The target is an RNA-binding protein from Cupriavidus: MSRLMLTNVDPDATDDDIHAFLRKYGLPDSNILEHLEGDGSRPSVVLTYDDVDAETLHKFAERIHHMFWRGRELVADVMHDRFA

The starting antibody Fv, numbered sequentially along each chain, is: VH: EVQLQQSGPELVQPGASVKISCKTSGYTFTDYLVHWVKQSHGKSLEWIGGIDPDSGSASYKQSFKDKATLTVDKSSSTAYMELNSLTSEDSAVYYCATGALAYWGQGTLVTVSA VL: DILLTQSPAILSVSPGERVSFSCRASQSVSSLLHWFQQRINGSPRLLIEYATKLLSGIPSRFSGSGSGTDFTLTINSVESEDIADYYCQQQYSQPYTFGSGTKLEIK

Folding the sequences together gives this model.
């Protein structure tokens, strides 16, 4: 199980929009997609993958990091689970 | 129905350039990358590069960076690949593909002869 | 570049037999390995994505297994329409690469 965090996501993007973008760049749909609201200025999304290891997610994060999507520059990071 | 219709075969002389078109229909053009693939006779498939039709951003296999240029026209839902400075080694069938490689064009034969 | 080695180069079987195609990657590609069929004079046709996921419209006699470096495409009961070349392809790391292919022949 590995988790990808996307920051600075368009607040109007739907879960389907996010999955379509990731599929475009080769990542399958996540098993879980969670929104982190923060203060609303730079919304974050956490995507949990049961079948994709952290090394693979790092490759994808590197691929999409700093891409402009829907008018915003994405920040992509792989999260490390400290508790299962 | 998703369709990718490629331009017709090209017979050209060495040193020429060609521009292959890939007109798409039946899906939202900007939802998927458009990939280009070379297949020389008797050889396997070789990925040339891909382009994001929304942003226009392209990536290339290193050996094709100076050979191929990928572009799109969003208004006509058409992707293009231009091959420059052709040699006999560029003779091949060239495919466009999209939908995470689920949909392929019919291929464009390029023949470079003296 | 990630090398995909397919073996054998040619499989010759009788109709109704079970056949397996092997693809070995030079480094782990996780599950980002896809299988294509190409009939004579045809374009490649995606059969299986992400190592195991059968595309809609592909007959259920096709299946895929494996992860990491070792992958298998299986046809449970070969039919004459399955005469084709079969390719594996990785999308783990650019440049994306294809295997050299395995030709399926029907006796």
């Amino acid at each position: 199980m590995s988790r990808l965090m996307l920051t600075n996501v368009d607040p109007d993007a739907t879960d389907d929009d996010i999955h379509a973008f990731l599929r475009k760049y080769g990542l399958p749909d996540s098993n879980i997609l969670e929104h982190l609201e923060g203060d609303g200025s730079r919304p974050s999304v956490v995507l949990t993958y049961d079948d994709v290891d952290a090394e693979t997610l790092h490759k994808f994060a590197e691929r999409i990091h700093h891409m402009f999507w829907r008018g915003r520059e994405l920040v992509a990071d792989v999260m490390h689970d400290r508790f299962a | 129905e998703v369709q990718l219709q490629q331009s017709g075969p090209e017979l050209v002389q060495p040193g020429a350039s060609v521009k292959i078109s890939c007109k798409t229909s039946g899906y939202t053009f900007t939802d998927y990358l458009v990939h280009w693939v070379k297949q020389s006779h008797g050889k396997s498939l070789e990925w040339i590069g891909g382009i994001d039709p929304d942003s226009g951003s392209a990536s290339y296999k290193q050996s094709f960076k100076d050979k191929a240029t990928l572009t799109v026209d969003k208004s006509s839902s058409t992707a293009y690949m231009e091959l420059n400075s052709l040699t006999s080694e560029d003779s091949a069938v060239y495919y466009c593909a999209t939908g995470a490689l689920a949909y392929w064009g019919q291929g464009t034969l390029v023949t470079v002869s003296a | 570049d990630i090398l995909l080695t397919q073996s054998p180069a040619i499989l010759s079987v009788s109709p109704g037999e079970r056949v397996s195609f092997s693809c070995r990657a030079s480094q782990s590609v996780s599950s980002l390995l896809h299988w294509f069929q190409q009939r004579i004079n045809g374009s490649p046709r995606l059969l299986i994505e992400y190592a195991t996921k059968l595309l809609s419209g592909i007959p259920s006699r096709f299946s895929g297994s494996g992860s990491g470096t070792d992958f298998t495409l299986t046809i449970n009961s070969v039919e004459s329409e399955d005469i084709a070349d079969y390719y594996c392809q990785q999308q783990y790391s650019q440049p994306y690469t294809f295997g050299s292919g395995t030709k399926l022949e029907i006796k």

All structures and binding changes here come from a prediction model, not from laboratory measurement.

The first mutant is heavy-chain Tyr32→Asn + light-chain Leu32→Tyr. The original tyrosine only grazes target Lys24, while the leucine rests against target Thr56 and Phe60. Predicted affinity stands far below that of the starting design. No reliable complex emerges; one possibility is that tyrosine crowds the target helix where leucine fits.

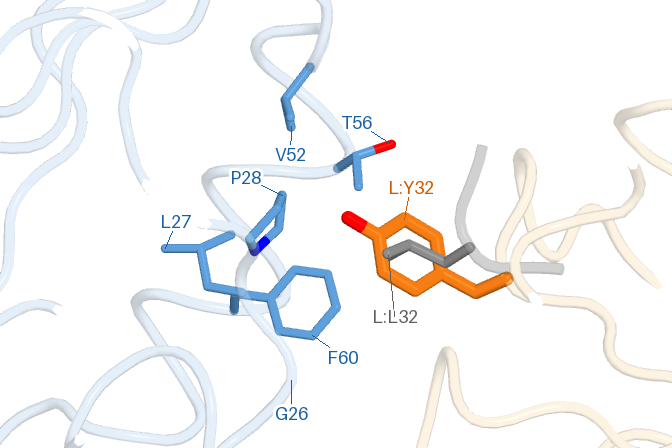
Light-chain Leu32→Tyr near target Thr56 and Phe60, with the old side chain gray, the new one orange and target residues blue. In every panel, a dashed line is a polar contact in that particular model; only those that persist from model to model count as bonds in the text.

Light-chain Ser30→Pro + Tyr92→Phe removes two hydroxyls. The serine hydrogen-bonds to target Thr56, and the tyrosine to target Glu55 while also contacting Thr56, Lys59 and Arg63. As a result, predicted affinity decreases sharply. The model cannot place the binder with confidence, perhaps because proline loses a hydrogen bond and constrains CDR-L1.

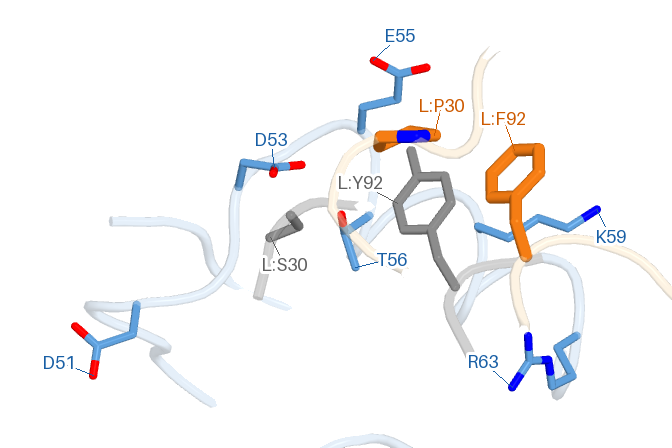
Light-chain Ser30→Pro + Tyr92→Phe near target Glu55, Thr56 and Lys59.

Heavy-chain Leu33→Tyr + light-chain Gln91→Lys replaces a leucine lying against target Lys24 and Tyr25 and a glutamine brushing target Arg63. The pair is predicted to make the antibody bind much worse. Its placement is uncertain, though a new positive charge near target Arg63 could be unfavorable.

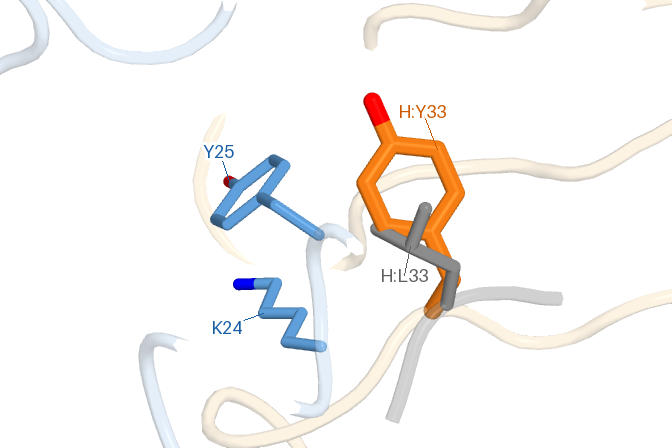
Heavy-chain Leu33→Tyr beside target Lys24 and Tyr25.

Heavy-chain Leu33→Ile + Asp52→Glu alters two neighbors of target Lys24 and Tyr25; the aspartate forms a salt bridge with the first and a hydrogen bond with the second. In this mutant, the modelled hold on the target is far weaker. There is no dependable structure, but the longer glutamate may misalign those polar bonds.

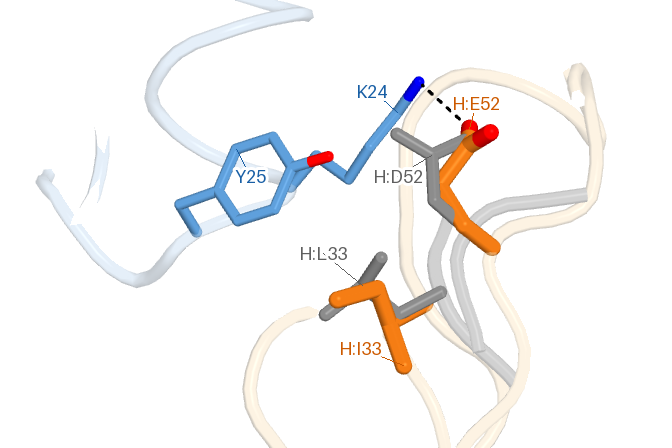
Heavy-chain Leu33→Ile + Asp52→Glu beside target Lys24 and Tyr25.

Still on the starting design, light-chain Ser30→Thr + Tyr50→Leu changes the serine bonded to target Thr56 and a CDR-L2 tyrosine resting on target Pro28. Predicted affinity stands above that of the start, and both changes carry forward. The threonine keeps the hydrogen bond and adds contact with target Glu55, while the leucine reaches target Phe60 as well as Pro28. Light-chain Ser31 gains hydrogen bonds to target Asp53 and Thr56, although heavy-chain Asp52 stops packing against target Tyr25. Together, the changes may seat the light chain more snugly.

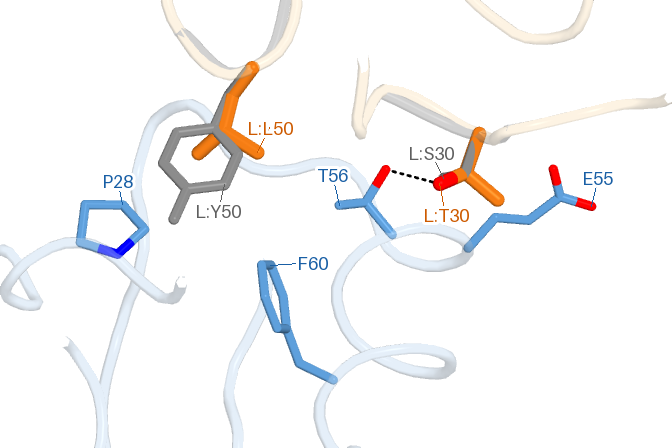
Light-chain Ser30→Thr + Tyr50→Leu near target Pro28, Thr56 and Phe60, with the old binder overlaid on the new pose.

In light-chain Lys53→Thr + Gln91→Tyr, the outgoing lysine touches target Pro28 and pairs with target Asp51, and the glutamine has a backbone hydrogen bond with target Arg63. Computed affinity decreases relative to the best design so far. The tyrosine preserves the backbone bond, but the threonine finds no lasting partner, which may account for the loss.

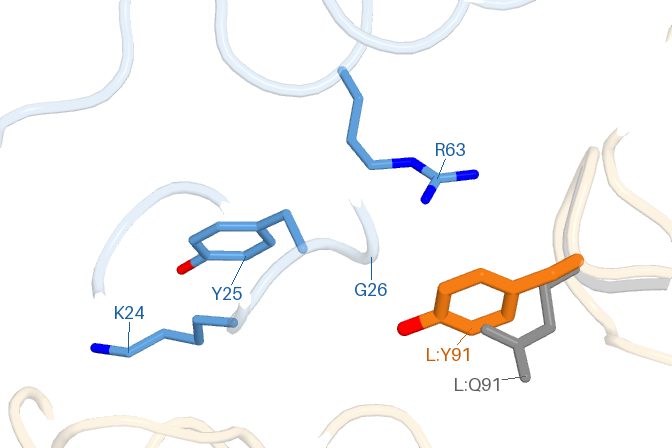
Light-chain Gln91→Tyr near target Tyr25 and Arg63.

Light-chain Leu32→Ile + Lys53→Met replaces that same lysine and the leucine lying on target Thr56, Lys59 and Phe60. The pair is predicted to make the antibody bind better, and it is kept. Isoleucine meets the same three residues, and methionine touches target Pro28 and Asp51 without a salt bridge. This suggests that reach matters more than charge at light-chain position 53, though either change could supply the gain.

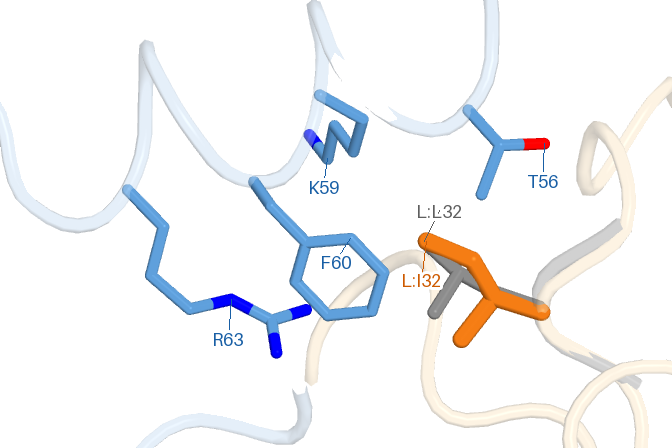
Light-chain Leu32→Ile beside target Thr56, Lys59 and Phe60.

Light-chain Ser31→Tyr + Leu50→Asp exchanges the serine bonded to target Asp53 and Thr56 and the leucine spanning target Pro28 and Phe60. This mutant's predicted hold is far weaker than that of the best design so far. No convincing binding mode appears. Aspartate probably suits the nonpolar patch poorly, and tyrosine may not fit the serine's space.

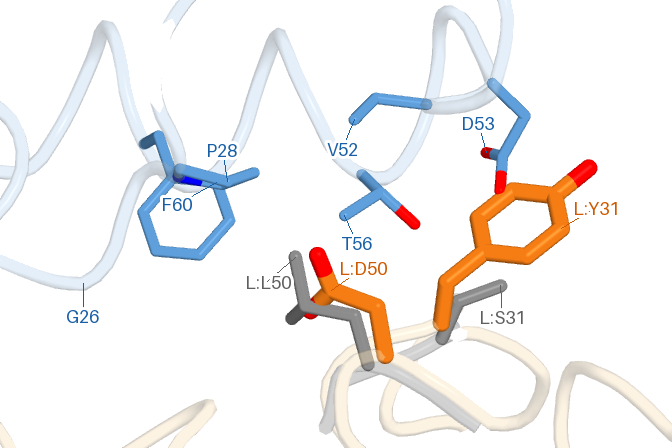
Light-chain Ser31→Tyr + Leu50→Asp, overlaid on the earlier pose, near target Pro28, Asp53 and Phe60.

Heavy-chain Asp54→Tyr + light-chain Thr30→Tyr replaces an aspartate skimming target Lys24 and the threonine that touches target Glu55 and hydrogen-bonds to Thr56. Modelled affinity stands far below that of the best design so far. The heavy-chain tyrosine remains marginal. The light-chain tyrosine reaches target Lys59 but lacks the hydrogen bond, and light-chain Ile32 loses its contact with that lysine. Disturbance along the helix apparently outweighs new contacts elsewhere, including a salt bridge from light-chain Glu49 to target Arg23.

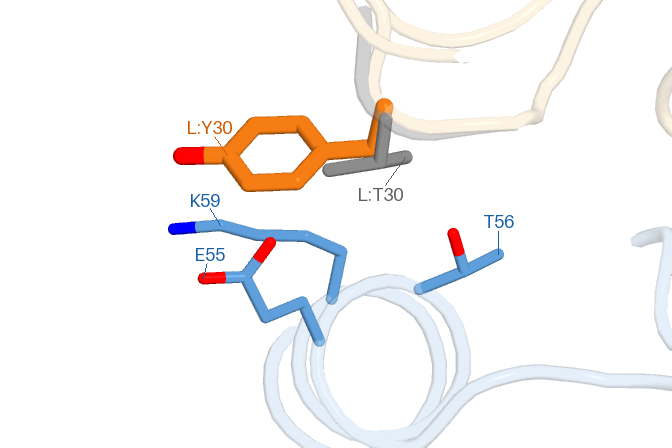
Light-chain Thr30→Tyr beside target Glu55, Thr56 and Lys59.

Light-chain Thr30→Ser + Ile32→Leu restores two starting residues at positions covering target Glu55, Thr56, Lys59 and Phe60. As a result, expected affinity decreases. The contacts stay the same and do not explain the difference, though β-branched side chains may hold the loop more firmly.

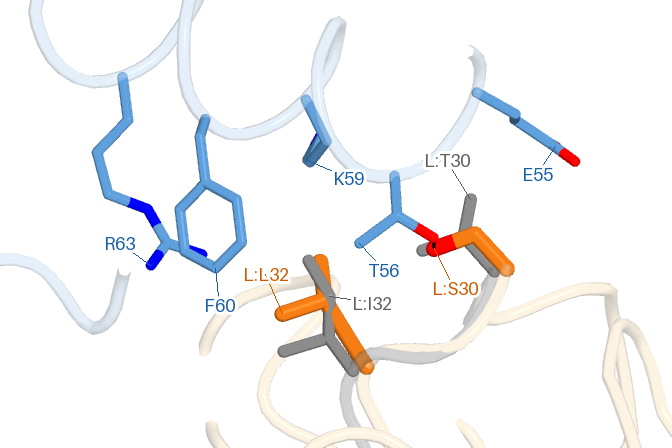
Light-chain Thr30→Ser + Ile32→Leu near target Glu55, Thr56 and Phe60.

Heavy-chain Asp31→Ser + light-chain Leu50→Val shortens an aspartate at the fringe of target Ala20 and Lys24 and the leucine on target Pro28 and Phe60. The model has this mutant binding worse than the best design so far. Serine stays peripheral, while valine seems too short, keeping target Pro28 but losing Phe60. Target Arg23 also trades a hydrogen bond with heavy-chain Tyr32 for a salt bridge with light-chain Glu49.

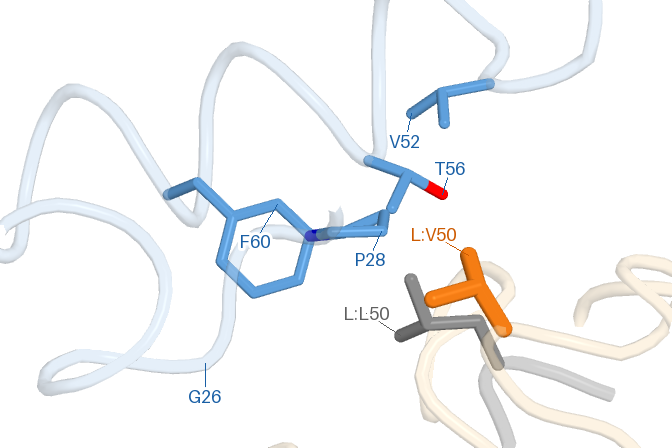
Light-chain Leu50→Val near target Pro28 and Phe60.

Light-chain Thr30→Ser + Leu50→Tyr returns to starting residues where threonine meets target Glu55 and Thr56 and leucine meets target Pro28 and Phe60. In this mutant, the computed hold is much weaker, and no trustworthy complex forms. Both residues are accommodated in the starting design, so their fit may depend on the neighbors at light-chain positions 32 and 53.

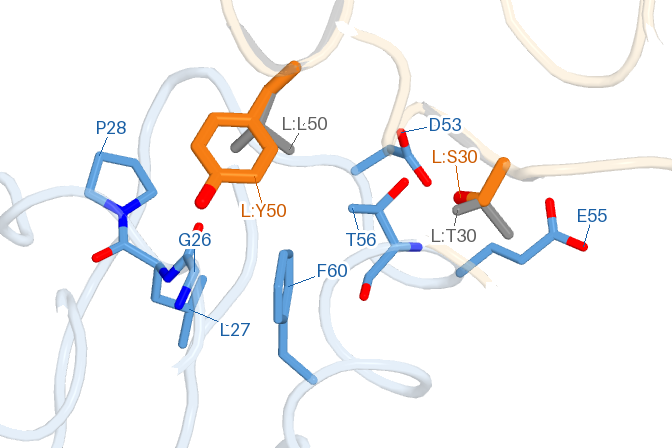
Light-chain Thr30→Ser + Leu50→Tyr, overlaid on the earlier pose, near target Pro28, Thr56 and Phe60.

Heavy-chain Tyr32→Trp + Asp52→Arg replaces the tyrosine bonded to target Arg23 and the aspartate bonded to target Lys24 and Tyr25. Predicted affinity stands far below that of the best design so far. The new contacts are unresolved, but arginine would plausibly turn attraction to target Lys24 into repulsion.

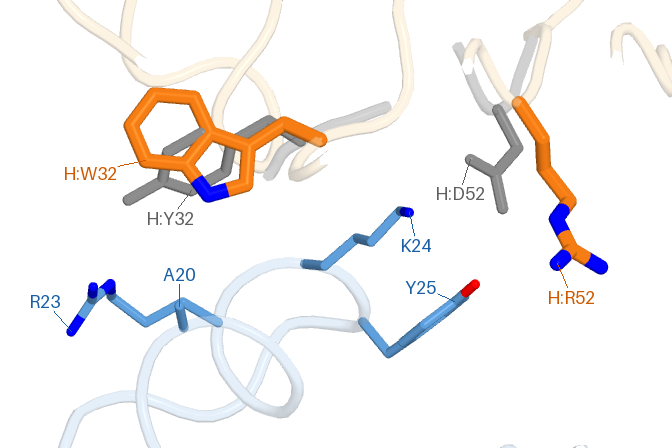
Heavy-chain Tyr32→Trp + Asp52→Arg, overlaid on the earlier pose, near target Arg23, Lys24 and Tyr25.

Light-chain Ile32→Tyr + Leu50→Lys changes two aliphatic residues that share target Phe60. As a result, modelled affinity decreases steeply, and the binder has no clear placement. Added bulk and charge at this nonpolar surface are both possible causes.

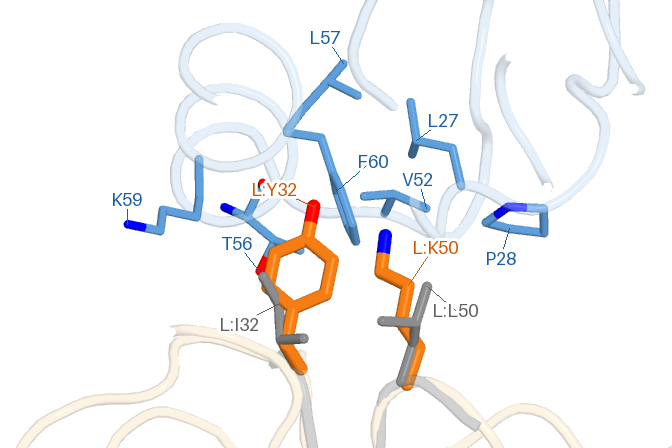
Light-chain Ile32→Tyr + Leu50→Lys, overlaid on the earlier pose, near target Pro28, Thr56 and Phe60.

Heavy-chain Leu33→Phe + light-chain Tyr92→Phe replaces residues that now contact only target Lys24 and Lys59, respectively. The pair is predicted to make the antibody bind better, and both changes carry forward. Each phenylalanine keeps the existing contact, and the heavy-chain ring adds target Tyr25, although heavy-chain Tyr32 loses its hydrogen bond to target Arg23. Aromatic packing may explain the gain, but neither change is tested alone. The result also points to proline as the likelier problem in light-chain Ser30→Pro + Tyr92→Phe.

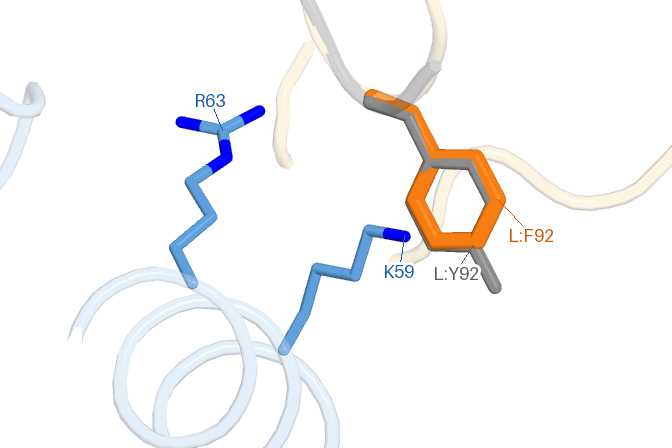
Light-chain Tyr92→Phe near target Lys59 and Arg63.

Heavy-chain Tyr32→Ile + light-chain Phe92→Glu removes the rings lying against target Arg23 and Lys59. This mutant's predicted hold is weaker than that of the best design so far. Glutamate gains a salt bridge to target Lys59 and a backbone hydrogen bond with Arg63, but isoleucine leaves target Arg23, and light-chain Thr30 loses its hydrogen bond to target Thr56. The new charge pair seems insufficient to offset these losses.

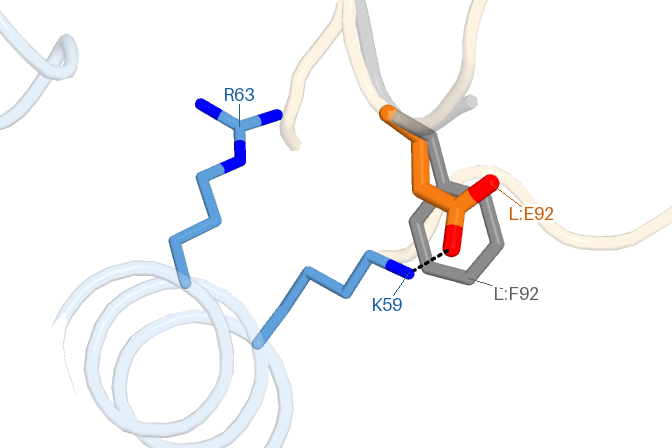
Light-chain Phe92→Glu near target Lys59 and Arg63.

Heavy-chain Thr30→Ser + light-chain Leu50→Phe changes a threonine with a backbone hydrogen bond to target Lys24 and the leucine on target Pro28 and Phe60. Computed affinity stands below that of the best design so far. Serine retains the bond, and phenylalanine adds target Thr56, against which light-chain Ser31 no longer packs. The larger ring may displace that neighbor, at a cost that a restored bond from heavy-chain Tyr32 to target Arg23 does not repay.

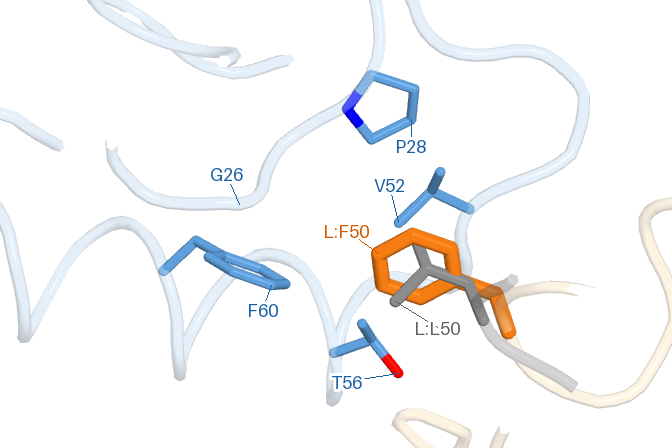
Light-chain Leu50→Phe near target Pro28, Thr56 and Phe60.

The best design overall combines heavy-chain Leu33→Phe with light-chain Ser30→Thr + Leu32→Ile + Tyr50→Leu + Lys53→Met + Tyr92→Phe. It is predicted to bind far better than the start, with moderate confidence in its modelled interface. Its sequence is: VH: EVQLQQSGPELVQPGASVKISCKTSGYTFTDYFVHWVKQSHGKSLEWIGGIDPDSGSASYKQSFKDKATLTVDKSSSTAYMELNSLTSEDSAVYYCATGALAYWGQGTLVTVSA VL: DILLTQSPAILSVSPGERVSFSCRASQSVTSILHWFQQRINGSPRLLIELATMLLSGIPSRFSGSGSGTDFTLTINSVESEDIADYYCQQQFSQPYTFGSGTKLEIK

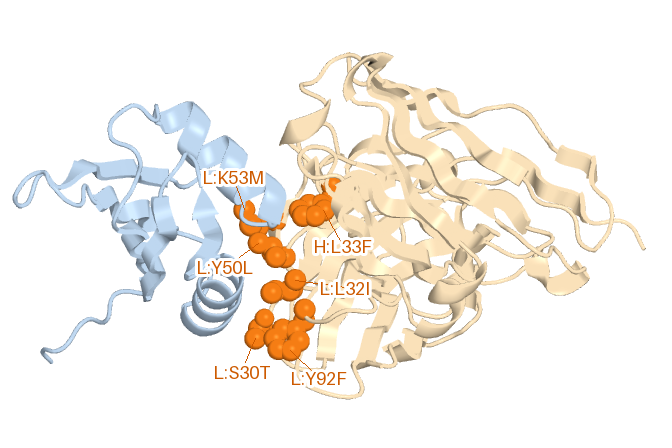
The final complex, with the target pale blue, the binder pale orange and side chains that differ from the start as orange spheres.

The predictions favor a binder that covers target Pro28 and the helix face around Thr56, Lys59 and Phe60 with medium-sized nonpolar side chains: light-chain Ile32, Leu50 and Met53. Beside these, they favor small hydroxyl residues, with light-chain Thr30 and Ser31 hydrogen-bonding to target Thr56 and Asp53. Light-chain Phe92 lies against target Lys59, and light-chain Gln91 has a backbone bond with target Arg63. Around target Arg23, Lys24 and Tyr25, the preferred arrangement combines aromatic packing from heavy-chain Tyr32 and Phe33, salt bridges from heavy-chain Asp52 and light-chain Glu49, and a backbone bond from heavy-chain Thr30.

Because the changes come in pairs, single-position preferences remain inferences. The most consistent is leucine at light-chain position 50, where mutants with shorter, aromatic or charged replacements all lose predicted affinity. The predictions also argue against tyrosine at light-chain positions 30 to 32, proline at light-chain position 30, and replacing heavy-chain Asp52.